Engineer: The target is the putative anti-sigma-B factor antagonist from Legionella.
Target sequence: MTTIKFKPETNLTFKTVVTVRNQLYQAMAESPAEKFCLDLSAVNHCDSAGLALIIEARKLCKQKNKIFDVVGISPETQSLAEFCGVKSLLQFA
Starting nanobody sequence: QLQLVESGGGLVQAGGSMRLSCAASRNTENMGVGWHRQAPGKQRELVAKIGLWAEVIADSVKGRFTISRDNTKNTVYLQMNSLKVEDTAVYYCAAYDLSRGKEYWGQGTQVTVSS

Predicted starting complex, target first:
């Protein structure tokens, strides 16, 4: 079993989300791995567009029968997810 | 045409560390580059790959092996820590040009982990 790890090194915001989305789709195509890990530990700022991208990644993995994992969620991003009512979608081990 | 040359293999005791190098004959920045291994009597398996946007790691080596790339030297490294006897294999470097559908392979380097 193998894992793709995608680690964006920019903020996840309205200004960056289109670029990061394209990179995420390319990352997912780089291997037929059974697991996809979105590593947000280098992401310092995330707005509602960034949250939407995280949720899209989860849905894409479900569609492709991949195990989705997200790590490195900042306290700022966690608070935004609570405010937007999507915290349960982002809780992983 | 692309040539890949592995180096750094050899004999190491269990619990030890070793670093493999894969030197490419030209720039590989637009390719995925990674390591496969094949133990005697087993199928070749992907160990780790560094791609354009993602890393891929086998669960059997996660937390022990780290892949990195130095584009100024056209070289990809596999840092292997906490080695186990089951890591004994021939390790092959491979490069993947997804846009052209081509793959290139090195000759392999033997890694032997003794107990």
């Amino acid at each position: 079993m193998t894992t793709i790890k995608f680690k964006p090194e920019t903020n996840l915001t309205f200004k960056t989300v289109v670029t990061v989305r394209n990179q995420l789709y390319q990352a997912m195509a780089e291997s037929p791995a059974e697991k996809f890990c979105l590593d947000l530990s280098a992401v310092n700022h995330c707005d509602s567009a960034g949250l939407a991208l995280i949720i899209e990644a989860r849905k894409l993995c479900k569609q492709k029968n991949k195990i989705f994992d997200v790590v490195g969620i900042s306290p700022e991003t966690q608070s935004l997810a609570e405010f937007c009512g999507v915290k349960s979608l982002l809780q992983f081990a | 045409q692309l040539q890949l040359v592995e180096s750094g293999g050899g004999l190491v005791q269990a619990g030890g560390s070793m670093r493999l190098s894969c030197a490419a004959s030209r720039n590989t920045e637009n390719m995925g580059v990674g390591w496969h291994r094949q133990a005697p009597g087993k199928q070749r398996e992907l160990v780790a790959k560094i791609g354009l946007w993602a890393e891929v790691i086998a669960d059997s080596v996660k937390g022990r092996f780290t892949i990195s790339r130095d584009n100024t030297k056209n070289t990809v490294y596999l840092q292997m820590n906490s080695l186990k006897v089951e890591d004994t294999a021939v390790y092959y470097c491979a490069a993947y040009d997804l846009s052209r559908g081509k793959e290139y392979w090195g000759q392999g380097t033997q890694v032997t982990v003794s107990s």

Analyst: Every structure and effect here comes from comparing computed interfaces, and none is measured.

Engineer: With residues numbered sequentially along each chain, do G51R, A54W and E55H give the binder better affinity than it starts with?

Analyst: No, poorer predicted affinity, so the starting design remains the current lead. In its CDR2, Gly51 grazes target Glu30, Ala54 rests against target Ala27 and hydrogen-bonds to Glu30 through its backbone, and Glu55 pairs backbones with target Lys5. The variant has no reliable pose. Large side chains may crowd the target's helix, but no single substitution can be blamed.

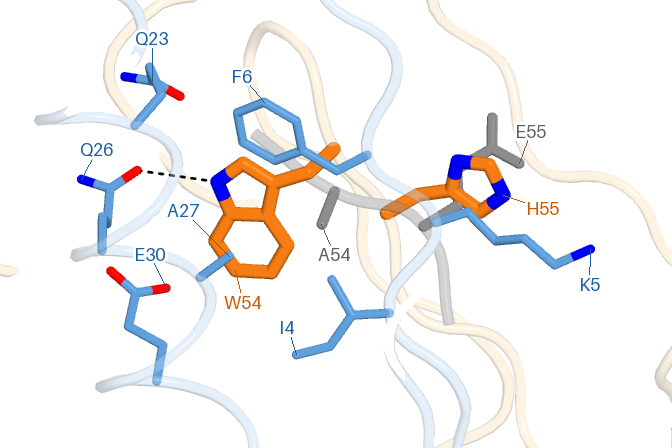
A54W and E55H, with old side chains in gray, new ones in orange, and target residues including Lys5, Ala27 and Glu30 in blue. Dashes in these pictures mark polar contacts in a single prediction; the text counts only contacts that most of the models share.

Engineer: Does W53Y strengthen or weaken the complex?

Analyst: It is predicted to strengthen it, and Tyr53 is carried forward. Binder Trp53 lies against target Phe6, on a strand, and Gln23, Gln26 and Ala27, on the helix. Tyrosine loses the Ala27 contact and a hydrogen bond to Gln26, but keeps the remaining packing and the backbone bond to target Glu30. The smaller ring may fit more comfortably, though the contacts alone don't explain the gain.

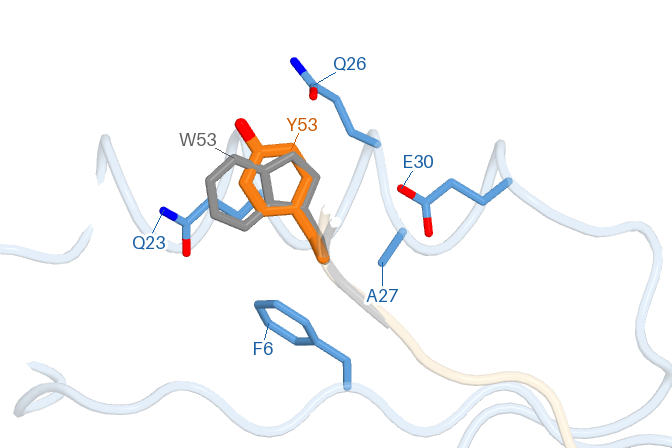
W53Y beside target Phe6, Gln23, Gln26, Ala27 and Glu30.

Engineer: How would binding shift with K49R and E55R?

Analyst: It is expected to weaken, so neither is kept. Binder Lys49 hydrogen-bonds to the backbone of target Glu30, while binder Glu55 pairs with the target's strand. The variant cannot be placed with confidence. Arginine's broader tip at 49 or the charge reversal at 55 could be responsible.

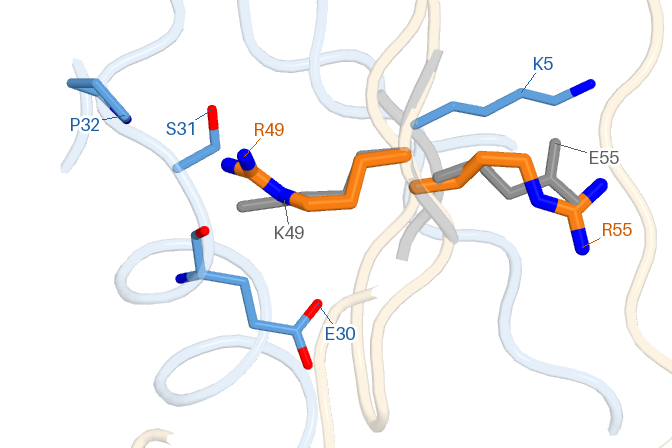
E55R and K49R laid onto the earlier design's pose, near target Lys5, Glu30 and Ser31.

Engineer: Do Y53N and A54V give better affinity than the current lead has?

Analyst: No, far poorer predicted affinity, with no dependable pose. Asparagine lacks the ring that covers target Phe6, Gln23 and Gln26, and valine adds a branch where alanine already meets target Ala27. Either could unseat this part of CDR2.

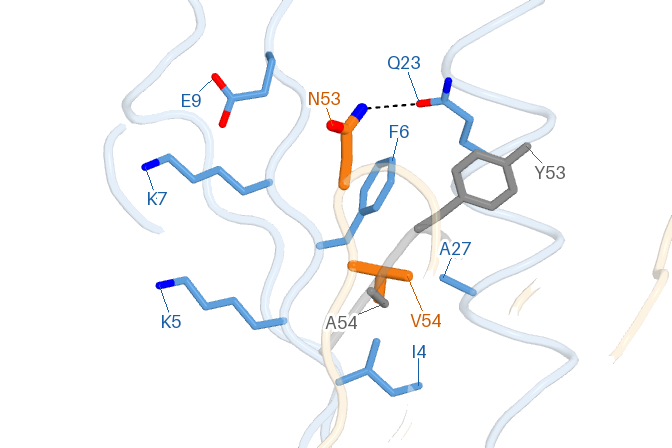
Y53N and A54V with target Phe6, Gln23 and Ala27.

Engineer: Do L52K, E55K and I57Y strengthen or weaken the complex?

Analyst: They weaken it greatly in the prediction. In the current lead, Leu52, Glu55 and Ile57 use their backbones to bond with target Glu30, Lys5 and Thr3, respectively. Such bonds could in principle survive a substitution, yet the variant finds no convincing placement. Side-chain charge or bulk may therefore matter even where the backbone makes the contact.

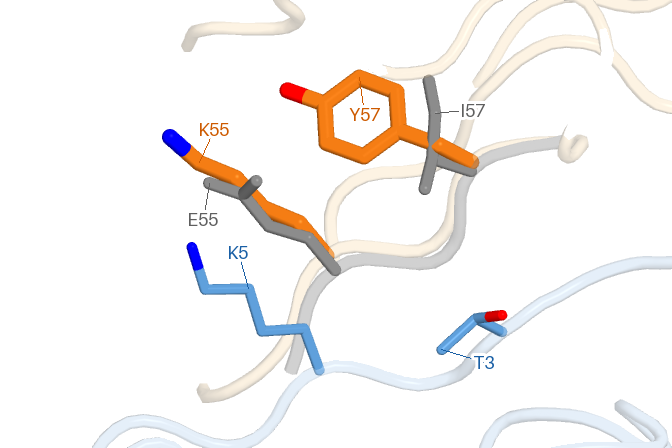
E55K and I57Y overlaid on the earlier design's pose, beside target Thr3 and Lys5.

Engineer: How would binding shift if the binder took on K49Y, A54Y and I57Y?

Analyst: Modelled binding weakens sharply. Bulky rings replace the lysine that reaches target Glu30, the alanine against target Ala27 and the isoleucine paired with target Thr3. Their new contacts are uncertain, but crowding is a plausible cause.

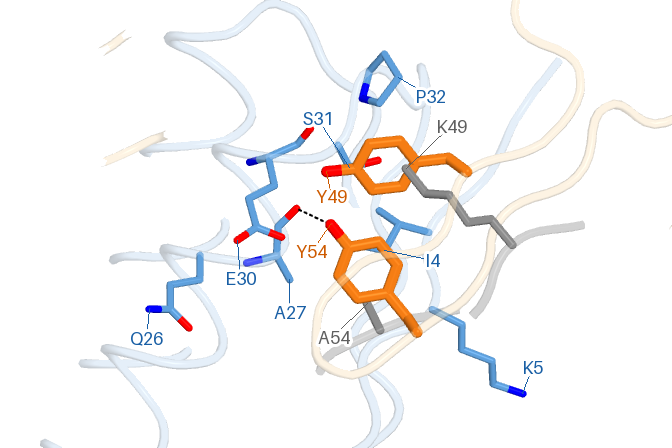
A54Y and K49Y near target Ala27, Glu30 and Ser31.

Engineer: Do L52V, I57L and Y96E improve affinity over the current lead?

Analyst: Yes, predicted affinity is far better, and all three are carried forward. Binder Val52 and Leu57 keep the backbone bonds to target Glu30 and Thr3, and binder Tyr53 now reaches target Ala27. Position 96, in CDR3, has no lasting target contact before or after. The reshaped aliphatic side chains may help CDR2 settle, but the contacts hardly explain so large a gain, and the credit belongs to the set.

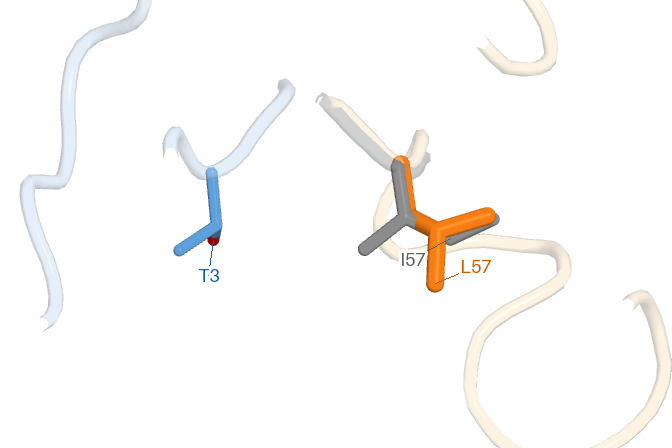
I57L beside target Thr3.

Engineer: Do V52I and V56I make the complex stronger or weaker?

Analyst: Stronger, by prediction, and this variant becomes the current lead. Binder Ile52 retains the backbone bond to target Glu30, while Ile56 sits against target Ile4 and Ser31, as valine does. The extra carbon at 56 may fill that space better, although the partners are unchanged and neither substitution appears alone.

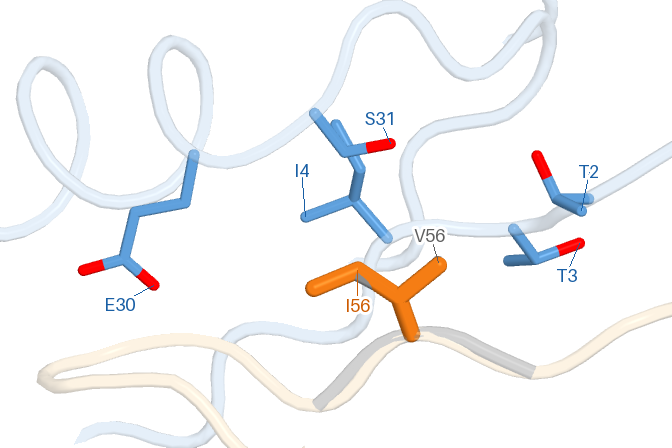
V56I with target Ile4, Ser31 and their neighbours.

Engineer: What would Y53N, A54Y and A58F do to binding?

Analyst: They are expected to weaken it greatly. Binder Asn53 gives up target Gln26 and Ala27 and shifts toward target Lys7 and Pro8, while binder Tyr54 spreads onto target Ile4 and Phe6. Binder Phe58 gains packing against target Thr2. However, the backbone bonds from binder positions 52 to 54 to target Glu30 disappear, though Tyr54 bonds to it in another way. The new contacts apparently cannot replace that arrangement.

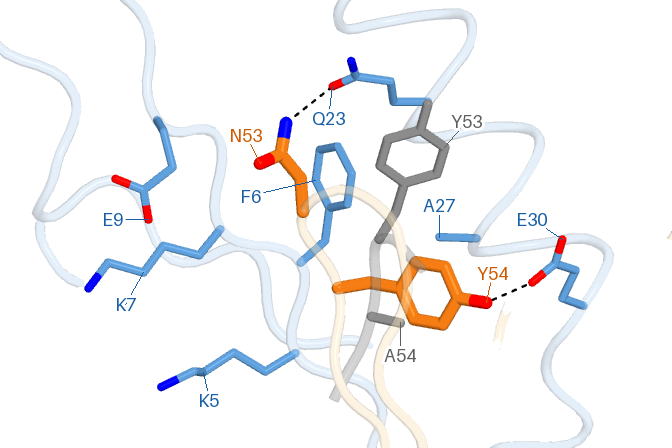
Y53N and A54Y among target Phe6, Lys7, Gln23, Ala27 and Glu30.

Engineer: Do I52V, A58L and L98R give better affinity than the current lead has?

Analyst: Yes, better computed affinity, and all three are kept. Binder Val52 preserves the bond to target Glu30. Where binder Ala58 only brushes the target's N-terminus, leucine rests on target Thr2, which binder Asp59 now touches too. In CDR3, Leu98 has no stable contact, whereas arginine lies against target Ala29 and hydrogen-bonds to its backbone. The greater reach at 58 and 98 plausibly extends the interface.

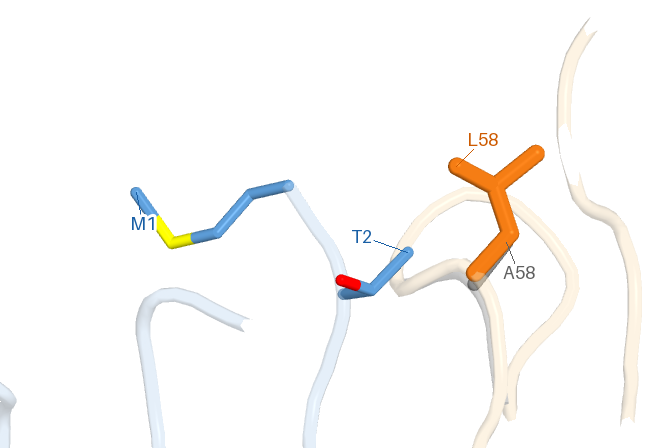
A58L beside target Met1 and Thr2.

Engineer: Do E55S, I56R and L57H strengthen or weaken the complex?

Analyst: They weaken the modelled complex severely, leaving no trustworthy pose. This binder stretch pairs with the target's strand at Thr3 and Lys5. Arginine brings a long, charged side chain to the spot where isoleucine meets target Ile4, which probably suits it poorly, though the flanking substitutions may contribute.

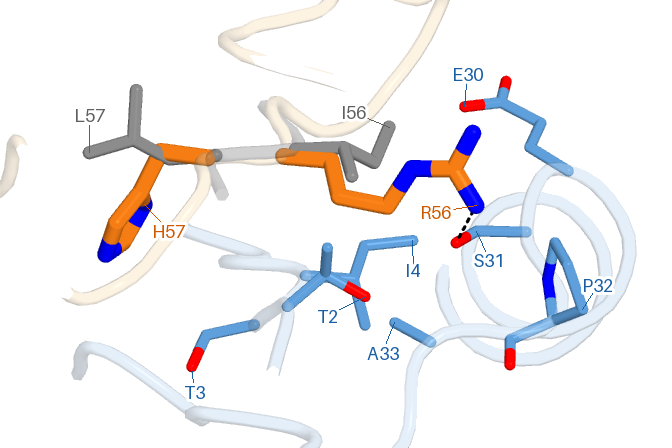
I56R and L57H near target Thr3, Ile4 and Ser31.

Engineer: How would binding shift with I56V, L57F and R98Y?

Analyst: It is predicted to weaken. Binder Val56 still touches target Ile4 and Ser31, and Phe57 keeps the backbone pairing with target Thr3. Binder Tyr98 leans on target Glu30, giving up arginine's packing and hydrogen bond at target Ala29. That loss is a reasonable suspect, but the smaller residue at 56 or the ring at 57 could also matter.

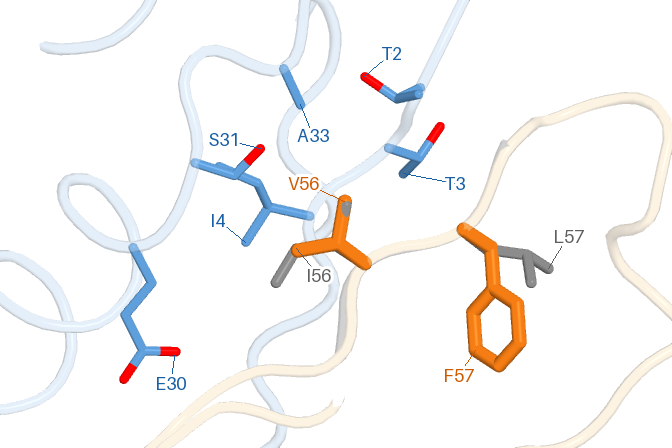
I56V and L57F with target Thr3, Ile4 and Ser31.

Engineer: Is affinity any better with G51D, I56D and L58E?

Analyst: No, predicted affinity is far poorer, and the binder's placement is unresolved. Acidic groups replace the hydrophobic side chains lying against target Ile4 and Thr2, and another replaces the glycine beside target Glu30. The cost of burying charge and repulsion from Glu30 are both plausible explanations.

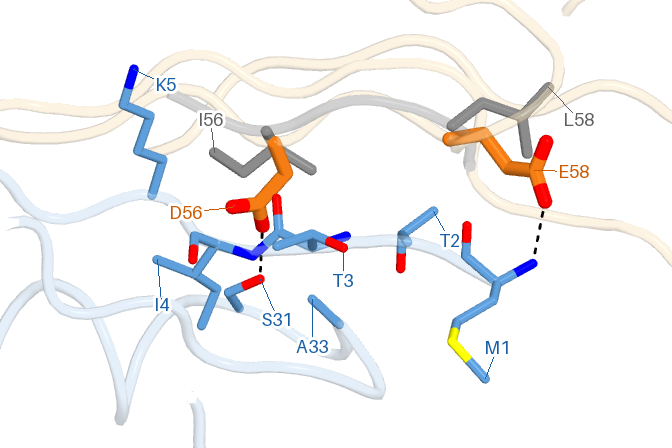
I56D and L58E near target Thr2, Ile4 and Ser31.

Engineer: Do G51Q, V52I and Y53E strengthen or weaken the complex?

Analyst: They are computed to weaken it greatly, with no clear pose. Isoleucine at binder position 52 is tolerated in an earlier lead, so suspicion falls on the others. Glutamate removes the ring spanning target Phe6 and the helix, and glutamine adds bulk where glycine skims target Glu30.

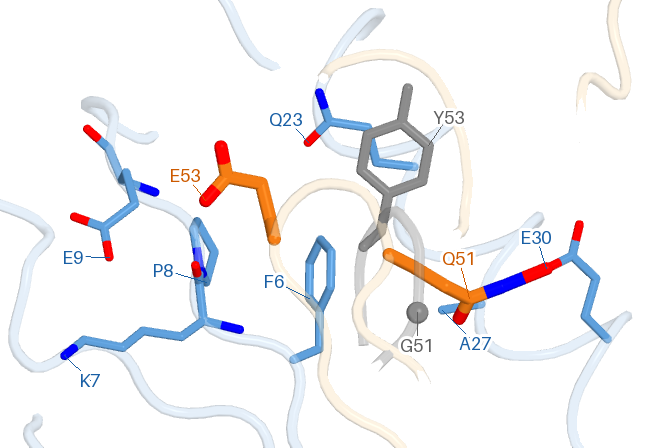
Y53E and G51Q with target Phe6, Gln23, Ala27 and Glu30.

Engineer: How would binding shift with A54K alone?

Analyst: It is expected to weaken sharply. In the current lead, Ala54 nestles against target Ala27 and Glu30, with its backbone bonded to Glu30. Lysine alone is enough to leave the binder without a reliable pose. Since tryptophan, tyrosine and valine here also appear only in losing variants, lack of room is the simplest inference.

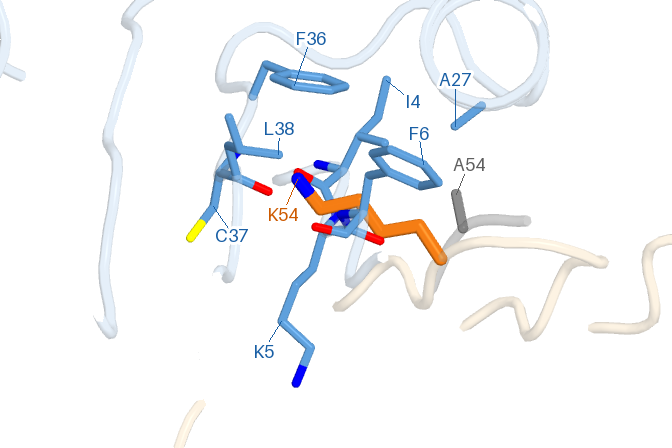
A54K laid onto the earlier design's pose, among target Ile4, Phe6, Ala27 and Phe36.

Engineer: Do Y53F and A54V give better affinity than the current lead has?

Analyst: No, far poorer predicted affinity. Binder Phe53 keeps target Phe6 and Gln23 but loses Gln26 and Ala27, while binder Val54 touches target Ile4, Phe6 and Ala27. The backbone bonds from binder positions 52 to 54 to target Glu30 vanish. Even valine may be large enough to displace the loop, though the missing tyrosine hydroxyl could share the blame.

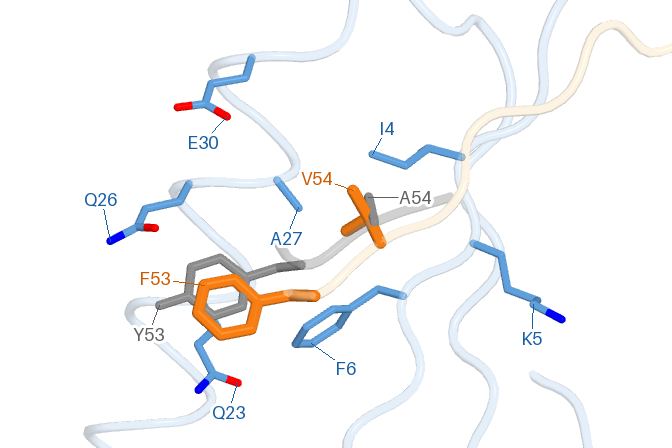
Y53F and A54V beside target Ile4, Phe6, Gln23, Ala27 and Glu30.

Engineer: Do K49H and L58N strengthen or weaken the complex?

Analyst: They weaken it greatly in the prediction. Binder His49 loses lysine's bond to the backbone of target Glu30, perhaps because it is too short, and Asn58 only grazes target Met1 and Thr2. Binder Ala54 also loses its bond to Glu30, and binder Asp59 its packing against Thr2, suggesting that the loosening spreads.

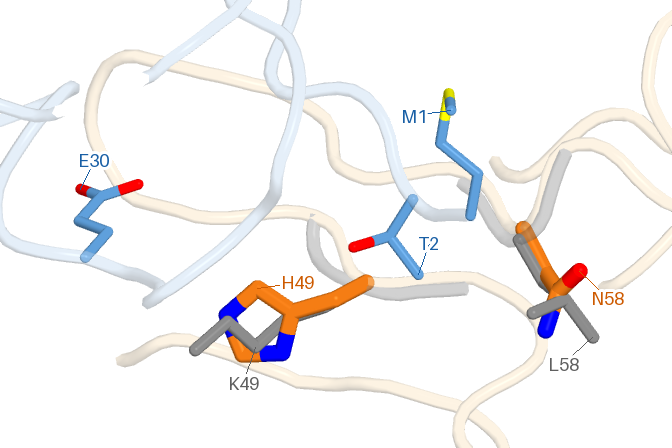
L58N and K49H with target Met1, Thr2 and Glu30.

Engineer: Which design ranks best overall?

Analyst: The one carrying L52V, W53Y, V56I, I57L, A58L, Y96E and L98R. It is predicted to bind far better than the start, and its interface is modelled with confidence.
Final sequence: QLQLVESGGGLVQAGGSMRLSCAASRNTENMGVGWHRQAPGKQRELVAKIGVYAEILLDSVKGRFTISRDNTKNTVYLQMNSLKVEDTAVYYCAAEDRSRGKEYWGQGTQVTVSS

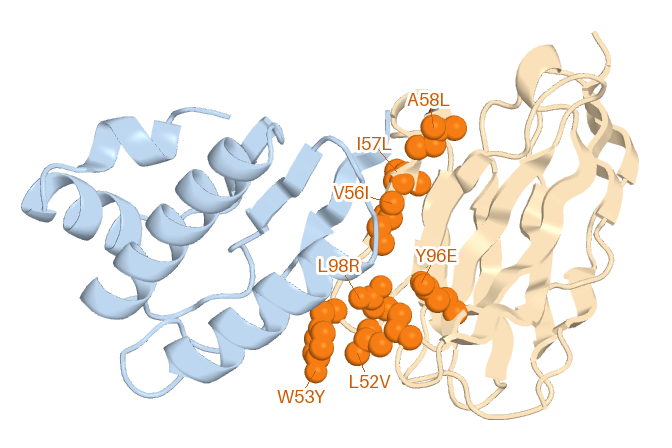
The whole final complex, with the target in pale blue, the binder in pale orange and side chains that differ from the start as orange spheres.

Engineer: What does this target want from a binder?

Analyst: The predictions favor a CDR2 that holds both the target's N-terminal strand and its helix. The backbones of binder Glu55, Leu57 and Asp59 pair with target Lys5, Thr3 and Met1. Target Glu30 accepts hydrogen bonds from the binder's backbone at 52 to 54 and from binder Lys49.

Around that frame, they favor tyrosine at binder position 53, spanning target Phe6 and the helix, and a small alanine at 54. Aliphatic side chains suit 52 and 56 to 58, with isoleucine against target Ile4 and leucine against target Thr2, while arginine at 98 reaches target Ala29.

They disfavor anything bulkier at 51 or 54, loss of the ring at 53, charge at 56, rings at 57, polar residues at 58, and replacement of binder Lys49 or Glu55. Only W53Y and A54K are isolated, so the other preferences are inferred from combinations. Extra packing appears to be a poor trade when it costs the backbone bonds to target Glu30.